# Editing a minibinder against a Streptomyces MoaF-like protein

The target is a MoaF-like domain-containing protein from Streptomyces, or possibly one domain of it. Its partner here is a 66-residue minibinder.

Target sequence: MKFSRLAYTAVPLVLAASVTGATAVEARPPSRPNECRDRGPGYTDTTVPAVGQTWTADFGVDTPIGKGPFLTTITYRSATAATIKVIKGPGTLTGLTQQITYSTTRLRACQYAVAWHEPISGVYVTQVEDYARHRTFDTILNGTQFFHMTGKFYPGTPSASSASRTGSAKHKSAGR

Starting binder: MKIDLSKLTEQEKQRAEYLARNAKMALDDGDKQALKARVDRLNKHLGGPYTFDELMEYVEEVARES

Predicted structure:
């Protein structure tokens, strides 16, 4: 019964806020390319905000897949298609470019779980993208092994300082 | 080259080259367990009953072309 009572309480507030919020926005698109706005609890569109844009994922210089920078871009070409590029990566990853089909789930305002298969590297990726906090959390499945990493997630191509950073090189592939 | 690539799409060829580069790296590192695993993965991708020696010839050819 608590869920039913909580549902009753949430429904009136959500409906009133959703109607007021939707009316106040008047279906205007975001005015800034990298801005994500809370659309309220009634918003169900799972389309990532970055469609038509390129975003950078910077995982730093010490990741489970190897030493040295792991720095990627994702270009969201449509609601289902994207291009992944490794700008710098361990082992043989630097320059690897892949066309992927992706799926999404909206977790909350400005936070999306995105998943895809990489046809060249063979890995499966789930990437949680936080467009408000500019953070990403990735799970990479390679064969039977899971790798987890977190990073910065921001619009555009990598900053000059991120792109110029070098770490100790190690000759290890991504996983087994 | 003894490996038959004629059945592969362009993307499948790119994956074969990726797997070959990873195998070369394991070879250069002296990591025999990783080398075997990566060569086995390459063989599976190529759909073939290729021998280790045939696969290593391909691995070295890809390395020379890089």
């Amino acid at each position: 019964m608590k869920f039913s009572r909580l549902a009753y309480t949430a429904v009136p507030l959500v409906l009133a806020a959703s109607v007021t919020g939707a009316t106040a926005v008047e279906a205007r698109p975001p005015s800034r390319p990298n801005e994500c706005r809370d659309r309220g609890p009634g918003y169900t569109d799972t389309t990532v905000p970055a469609v038509g844009q390129t975003w950078t994922a910077d995982f730093g210089v010490d990741t489970p897949i190897g030493k040295g920078p792991f720095l990627t871009t994702i270009t969201y070409r449509s609601a289902t298609a994207a291009t992944i590029k490794v700008i710098k990566g361990p082992g043989t990853l630097t320059g690897l470019t892949q066309q992927i089909t992706y799926s999404t789930t909206r977790l909350r305002a400005c936070q999306y779980a995105v998943a895809w298969h990489e046809p060249i590297s063979g890995v499966y990726v789930t990437q949680v993208e936080d467009y408000a906090r500019h953070r990403t959390f990735d799970t990479i499945l390679n064969g039977t092994q899971f790798f987890h990493m977190t990073g910065k997630f921001y619009p555009g191509t990598p900053s000059a300082s991120s792109a110029s950073r070098t770490g100790s090189a190690k000759h290890k592939s991504a996983g087994r | 080259m003894k490996i038959d690539l004629s059945k592969l799409t362009e993307q499948e060829k790119q994956r074969a080259e990726y797997l070959a580069r990873n195998a070369k790296m394991a070879l250069d590192d002296g990591d025999k367990q990783a080398l075997k695993a990566r060569v086995d993965r390459l063989n599976k991708h190529l759909g073939g009953p290729y021998t280790f020696d045939e696969l290593m010839e391909y691995v070295e050819e890809v390395a020379r072309e890089s």

The target's site combines loop residues G91 to L93, P119 to S121 and G143 with strand residues L96, G122, N142, Q145 and F147. Every structure and outcome here comes from computation, with nothing measured in a laboratory.

At the start, the binder's helix 1 lays Q11, Q14, R15 and Y18 against the target loop around I120, and R21, N22 and M25 against the loop around T92. From helix 2, R38 and R41 reach the target's C-terminal tail. Each round makes one edit to the parent, meaning the best design so far.

## Round 1: R41Y

Binder R41, on helix 2, hydrogen bonds to the backbone of target R176. Can tyrosine take its place?

The edit is computed to be strongly unfavorable, and the binder can no longer be placed reliably. A stiff ring may be unable to follow the flexible arginine's path to that backbone.

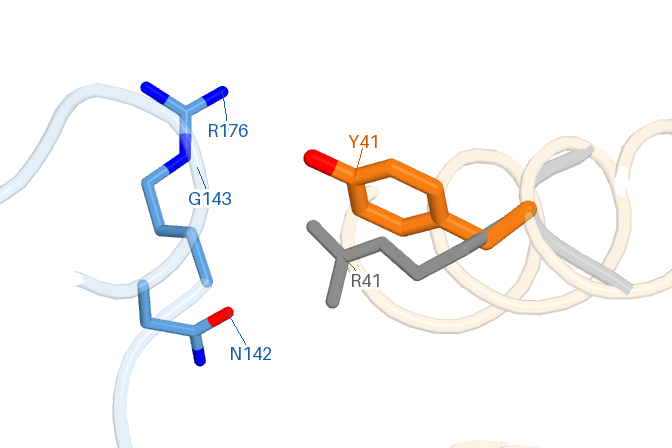
R41Y laid onto the parent's pose, with the old side chain gray, the new one orange, and target N142, G143 and R176 blue. Here and below, any dashes link polar atoms that lie close in one sampled model; the description keeps to bonds found in a majority of the models.

## Round 2: R15Q

On helix 1, binder R15 rests against target I120 and hydrogen bonds to the backbone of I120 and S121. Will glutamine, also a hydrogen bond donor, serve?

The predicted effect is strongly negative, with no dependable binding pose. Glutamine is shorter and neutral, so reach or charge probably matters.

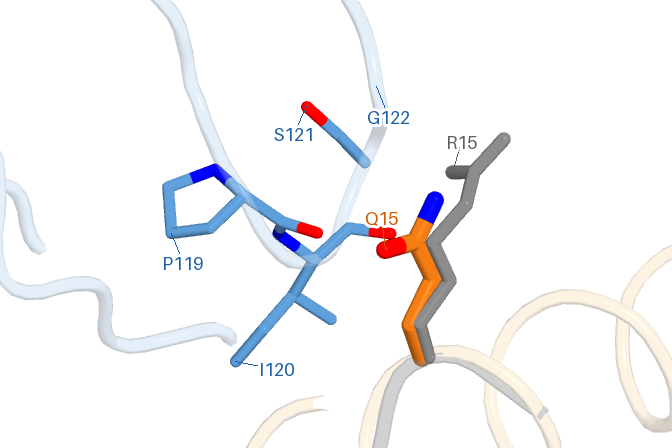
R15Q overlaid on the parent's pose beside target P119 to G122.

## Round 3: R41L

What if binder R41, with its bond to the target's R176 backbone, becomes a nonpolar leucine?

This is computed to be highly unfavorable, leaving the complex uncertain. Leucine's side chain cannot hydrogen bond. Taken with tyrosine, it suggests a need for a long, flexible donor or a positive charge.

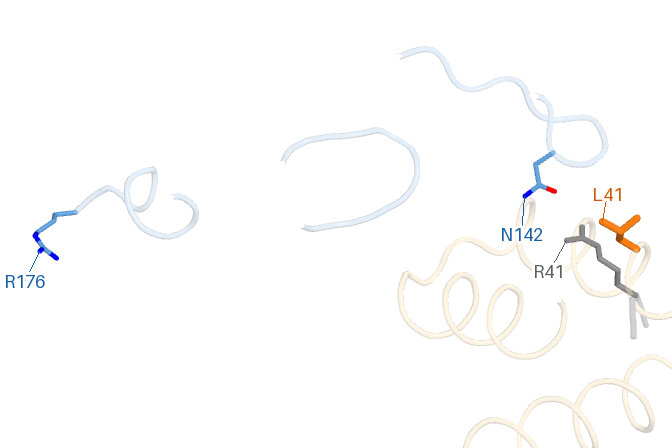
R41L with target N142 and R176.

## Round 4: R15Y

Tyrosine offers a broad ring and a hydroxyl. Could these replace binder R15's packing and backbone bonds at target I120 and S121?

The predicted effect is large and negative, and no clear pose emerges. A lone hydroxyl is probably a poor substitute for arginine's guanidinium group, which can bridge neighboring carbonyls.

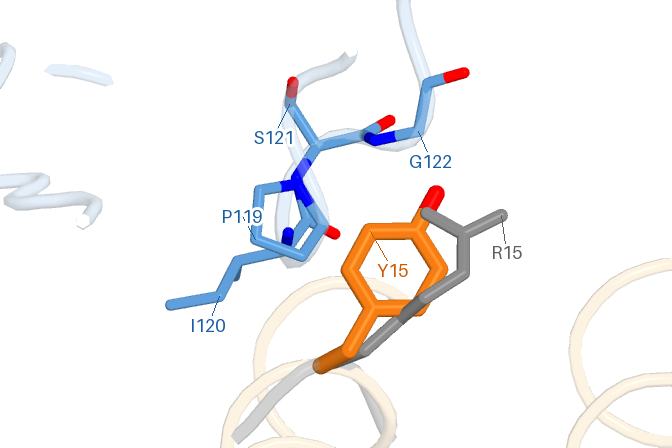
R15Y set on the parent's pose near target P119 to G122.

## Round 5: R15V

Binder R15 leans on the hydrophobic target I120 as well as bonding to the loop. How does a small hydrophobe, valine, fare?

Valine is computed to be very unfavorable, and the binder's placement becomes doubtful. It gives up the side-chain hydrogen bonds, and its branching near the backbone may also weaken the helix.

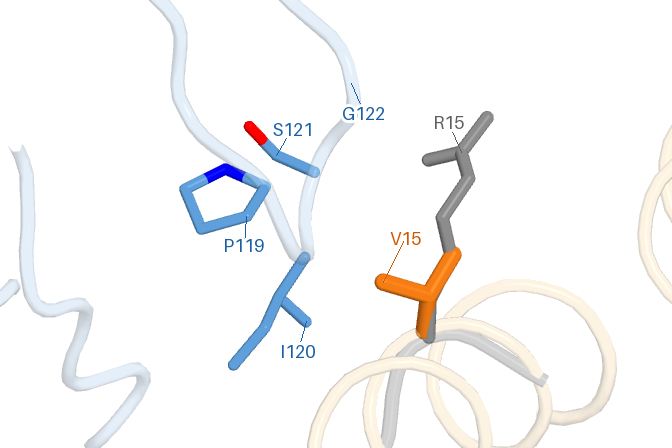
R15V superimposed on the parent's pose, with target P119 to G122.

## Round 6: R21K

Binder R21, on helix 1, lies against target T92. What happens when lysine keeps the charge but slims the tip?

The predicted effect is about neutral, so the parent stays. K21 only grazes T92, which suggests that close packing by this arginine contributes little.

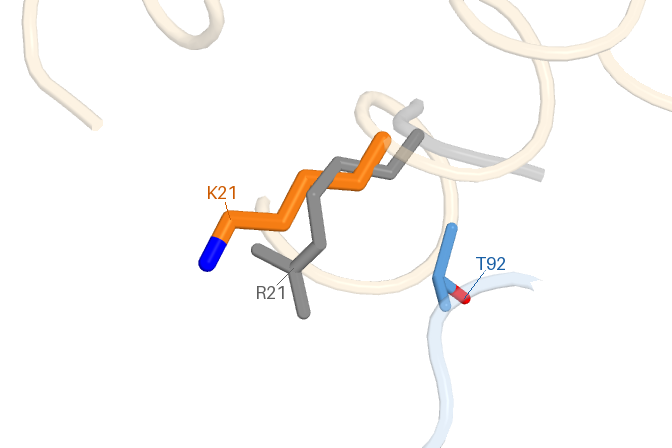
R21K beside target T92.

## Round 7: R15E

Binder R15 presents a positive group to the backbone of target I120 and S121. What does reversing the charge with glutamate do?

The reversal is computed to be sharply unfavorable and yields no trustworthy pose. Backbone carbonyls need donors, and a carboxylate is more likely to repel them.

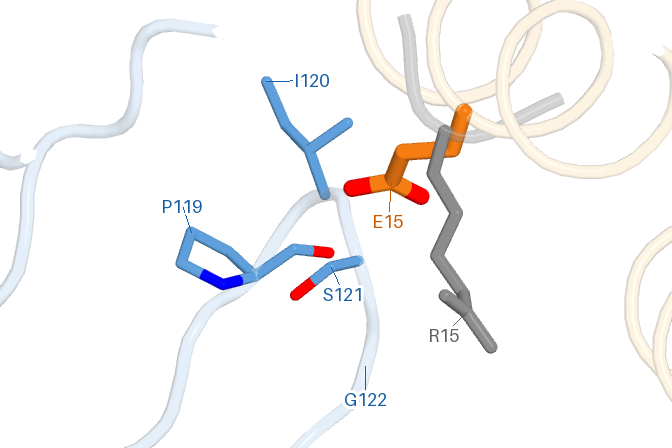
R15E with target P119 to G122.

## Round 8: Q14S

Binder Q14, on helix 1, also presses against target I120. Is the smaller serine enough?

Its predicted effect is strongly negative, with the binder's position left unresolved. Serine is probably too short to cover I120, and it favors helices less than glutamine does.

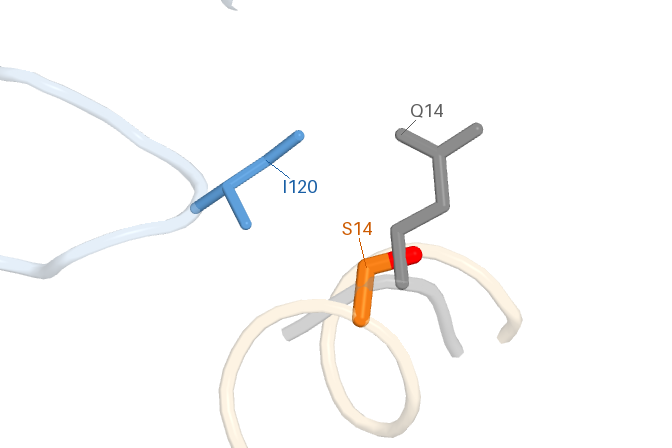
Q14S next to target I120.

## Round 9: R38Y

On helix 2, binder R38 hydrogen bonds to S173 in the target's tail. How does tyrosine do here?

The edit is computed to be favorable, and R38Y joins the parent. Y38 makes no consistent contact with the target, while the pose shifts and binder R21 eases away from target T92. These contacts do not explain the gain.

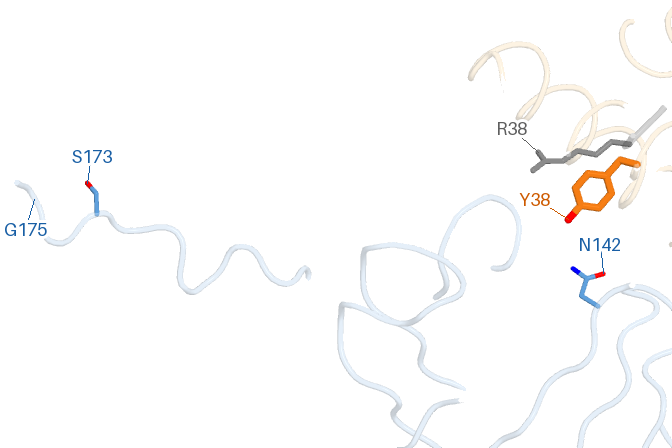
R38Y with target N142, S173 and G175.

## Round 10: R21H

In the new parent, binder R21 just brushes target T92. Does so light a contact leave room for histidine?

The predicted effect is heavily negative, and no reliable pose remains. The faint contact cannot account for this. Histidine's shorter reach, weaker helix preference or usual lack of charge might.

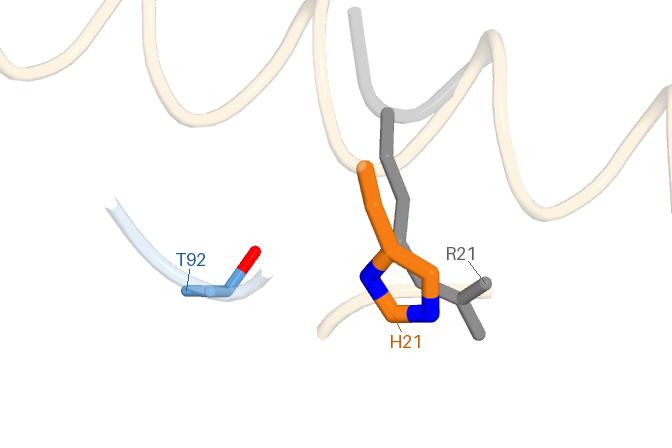
R21H beside target T92.

## Round 11: R15M

Binder R15 still lies on target I120, with its backbone bonding now confined to that residue. Can long, flexible methionine stand in?

Methionine is computed to be strongly unfavorable, giving no settled complex. It mimics arginine's stem but lacks the charged head, which points to that head as the important part.

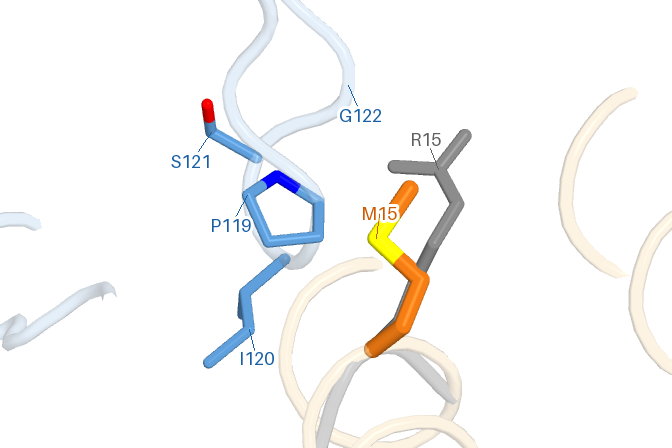
R15M laid over the parent's pose at target P119 to G122.

## Round 12: Q14K

What follows if binder Q14, which sits against target I120, becomes a longer, positively charged lysine?

The predicted effect is negative, so Q14 stays. K14 still meets I120, but the pose moves. Lysine seems to supply the reach that serine lacks, though its charge may sit poorly beside binder R15.

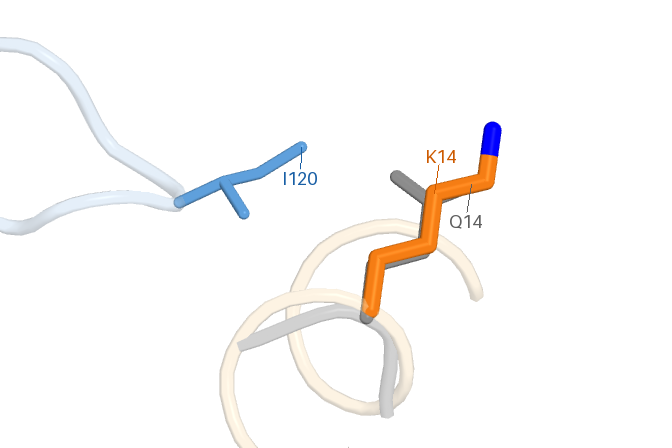
Q14K next to target I120.

## Round 13: R21L

Binder R21 only skims target T92. Would leucine, a good helix former, suit that threonine's methyl group?

Leucine is computed to be highly unfavorable, and the docking becomes uncertain. Helix preference therefore looks an unlikely common cause at this position. Length or positive charge better fits histidine, leucine and lysine together.

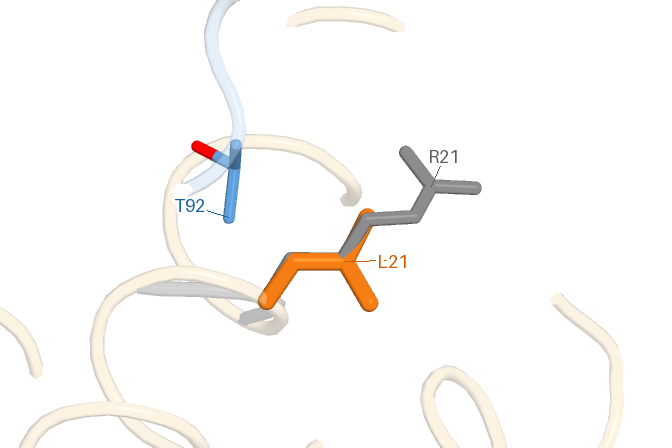
R21L placed on the parent's pose near target T92.

## Round 14: R15Y

With Y38 in the parent, binder R15 contacts target I120 and bonds to its backbone. Does tyrosine at position 15 behave differently in this setting?

Again the predicted effect is large and negative, without a credible pose. The apparent need for arginine's donor group holds in both parents.

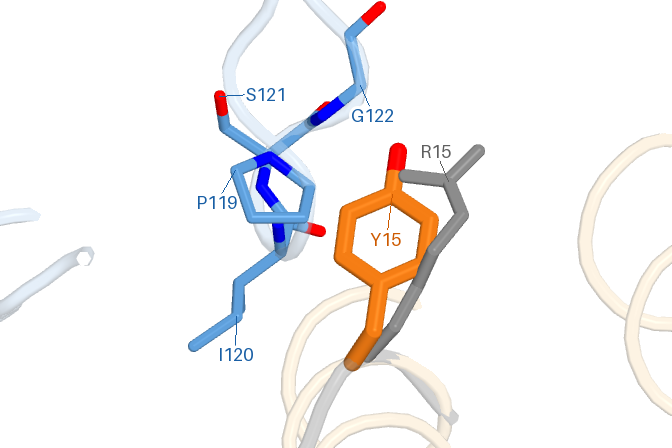
R15Y overlaid on the Y38 parent's pose, with target P119 to G122.

## Round 15: Y18I

Binder Y18, on helix 1, spans target L96, I120 and S121. Can isoleucine fill this largely hydrophobic patch?

The swap is computed to be very unfavorable, and the binder finds no definite placement. A compact, branched side chain probably cannot cover the surface that the ring does.

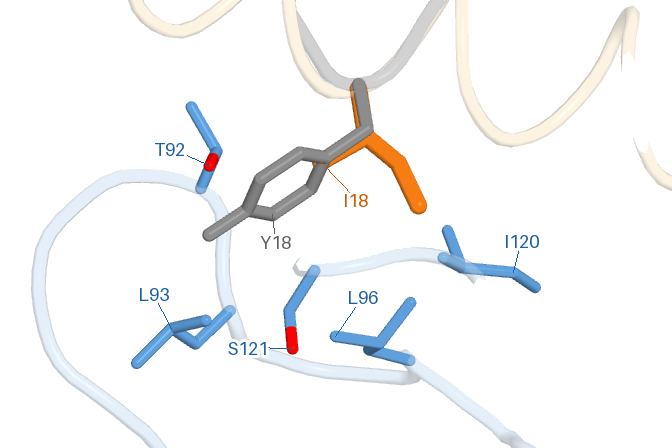
Y18I on the parent's pose among target T92, L93, L96, I120 and S121.

## Round 16: N22D

Binder N22, further along helix 1, hydrogen bonds to target T92. Is aspartate, nearly identical in shape, interchangeable with it?

The predicted effect is strongly negative, and the pose is no longer dependable. T92 may need the donor that asparagine's amide provides, or a negative charge may be costly to bury here.

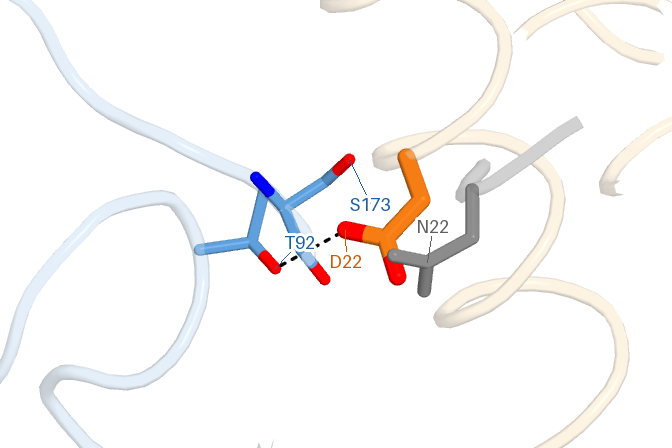
N22D with target T92 and S173.

## Round 17: R21K

Binder R21 has only glancing contact with target T92. What does lysine do now that the parent carries Y38?

This time it is computed to be favorable, and R21K is carried forward. K21 touches T92 just as lightly, so the contacts offer no explanation. The contrast with round 6 suggests that an edit's value depends on the rest of the design.

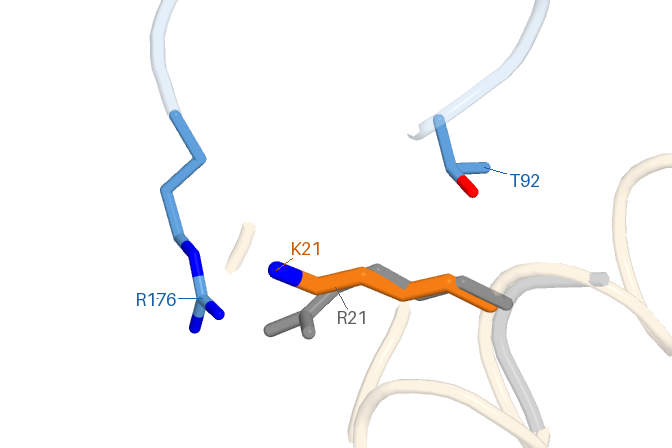
R21K with target T92 and R176.

## Round 18: A34W

Binder A34, on helix 2, has no lasting contact with the target. What comes of putting a bulky tryptophan there?

The predicted effect is positive, and A34W is kept. W34 settles against target N142 and Q145. The pose shifts, and binder N22 loses its packing against target T92 while keeping the hydrogen bond. The broad ring probably helps by reaching strand surface that alanine cannot.

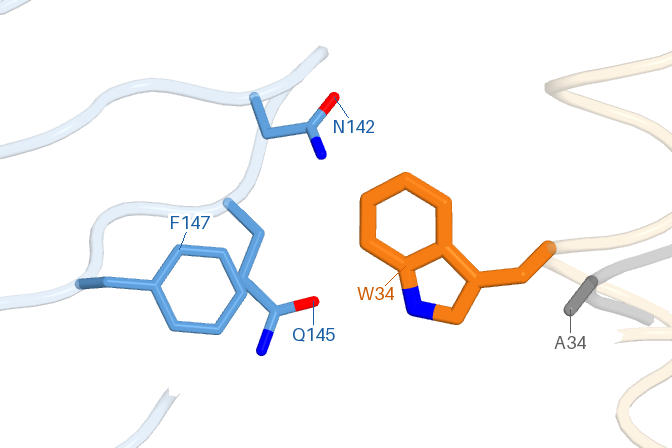
A34W with target N142, Q145 and F147.

## The design with A34W, R21K and R38Y

The best design overall carries these three edits, which together are computed to be strongly favorable relative to the start.

Final binder: MKIDLSKLTEQEKQRAEYLAKNAKMALDDGDKQWLKAYVDRLNKHLGGPYTFDELMEYVEEVARES

Its interface is predicted with confidence. Helix 1 still covers both target loops, with binder R15 bonded to the backbone of I120 and S121, and binder K21 now resting on T92. On helix 2, Y38 and R41 both hydrogen bond to target N142, whereas these positions meet the tail in the starting design.

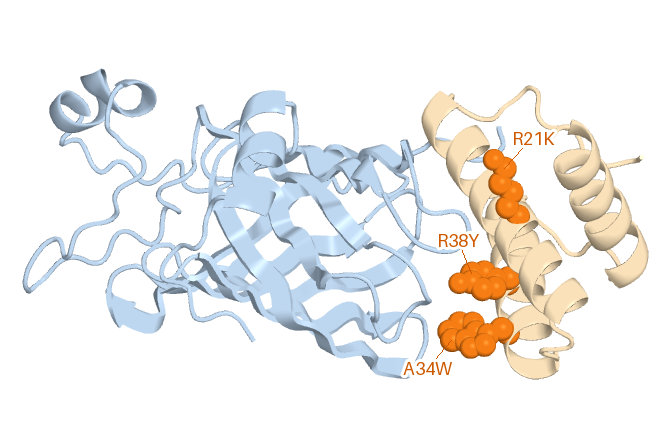
The whole final complex, with the target pale blue, the binder pale orange, and the side chains from R21K, A34W and R38Y as orange spheres.

## What this target wants from a binder

At the target's I120 loop, the predictions favor arginine at binder position 15 to bond to the backbone, tyrosine at 18 to bridge to target L96, and glutamine at 14 to cover I120. Near target T92, they favor asparagine at 22 and a long, positive side chain at 21, with lysine ahead once Y38 is present. Binder Q11 and M25 also touch these loops, but their preferences are untested.

Around target N142 and Q145, the predictions favor tryptophan at binder position 34, tyrosine at 38 and arginine at 41, although alternatives at 41 are tested only in the starting design.

They weigh against replacing R15, even with a long or polar residue, and against putting serine or lysine at 14, isoleucine at 18, histidine or leucine at 21, aspartate at 22, or tyrosine or leucine at 41. Overall, they favor preserving helix 1's hydrogen bonds and aromatic packing while extending the interface from helix 2.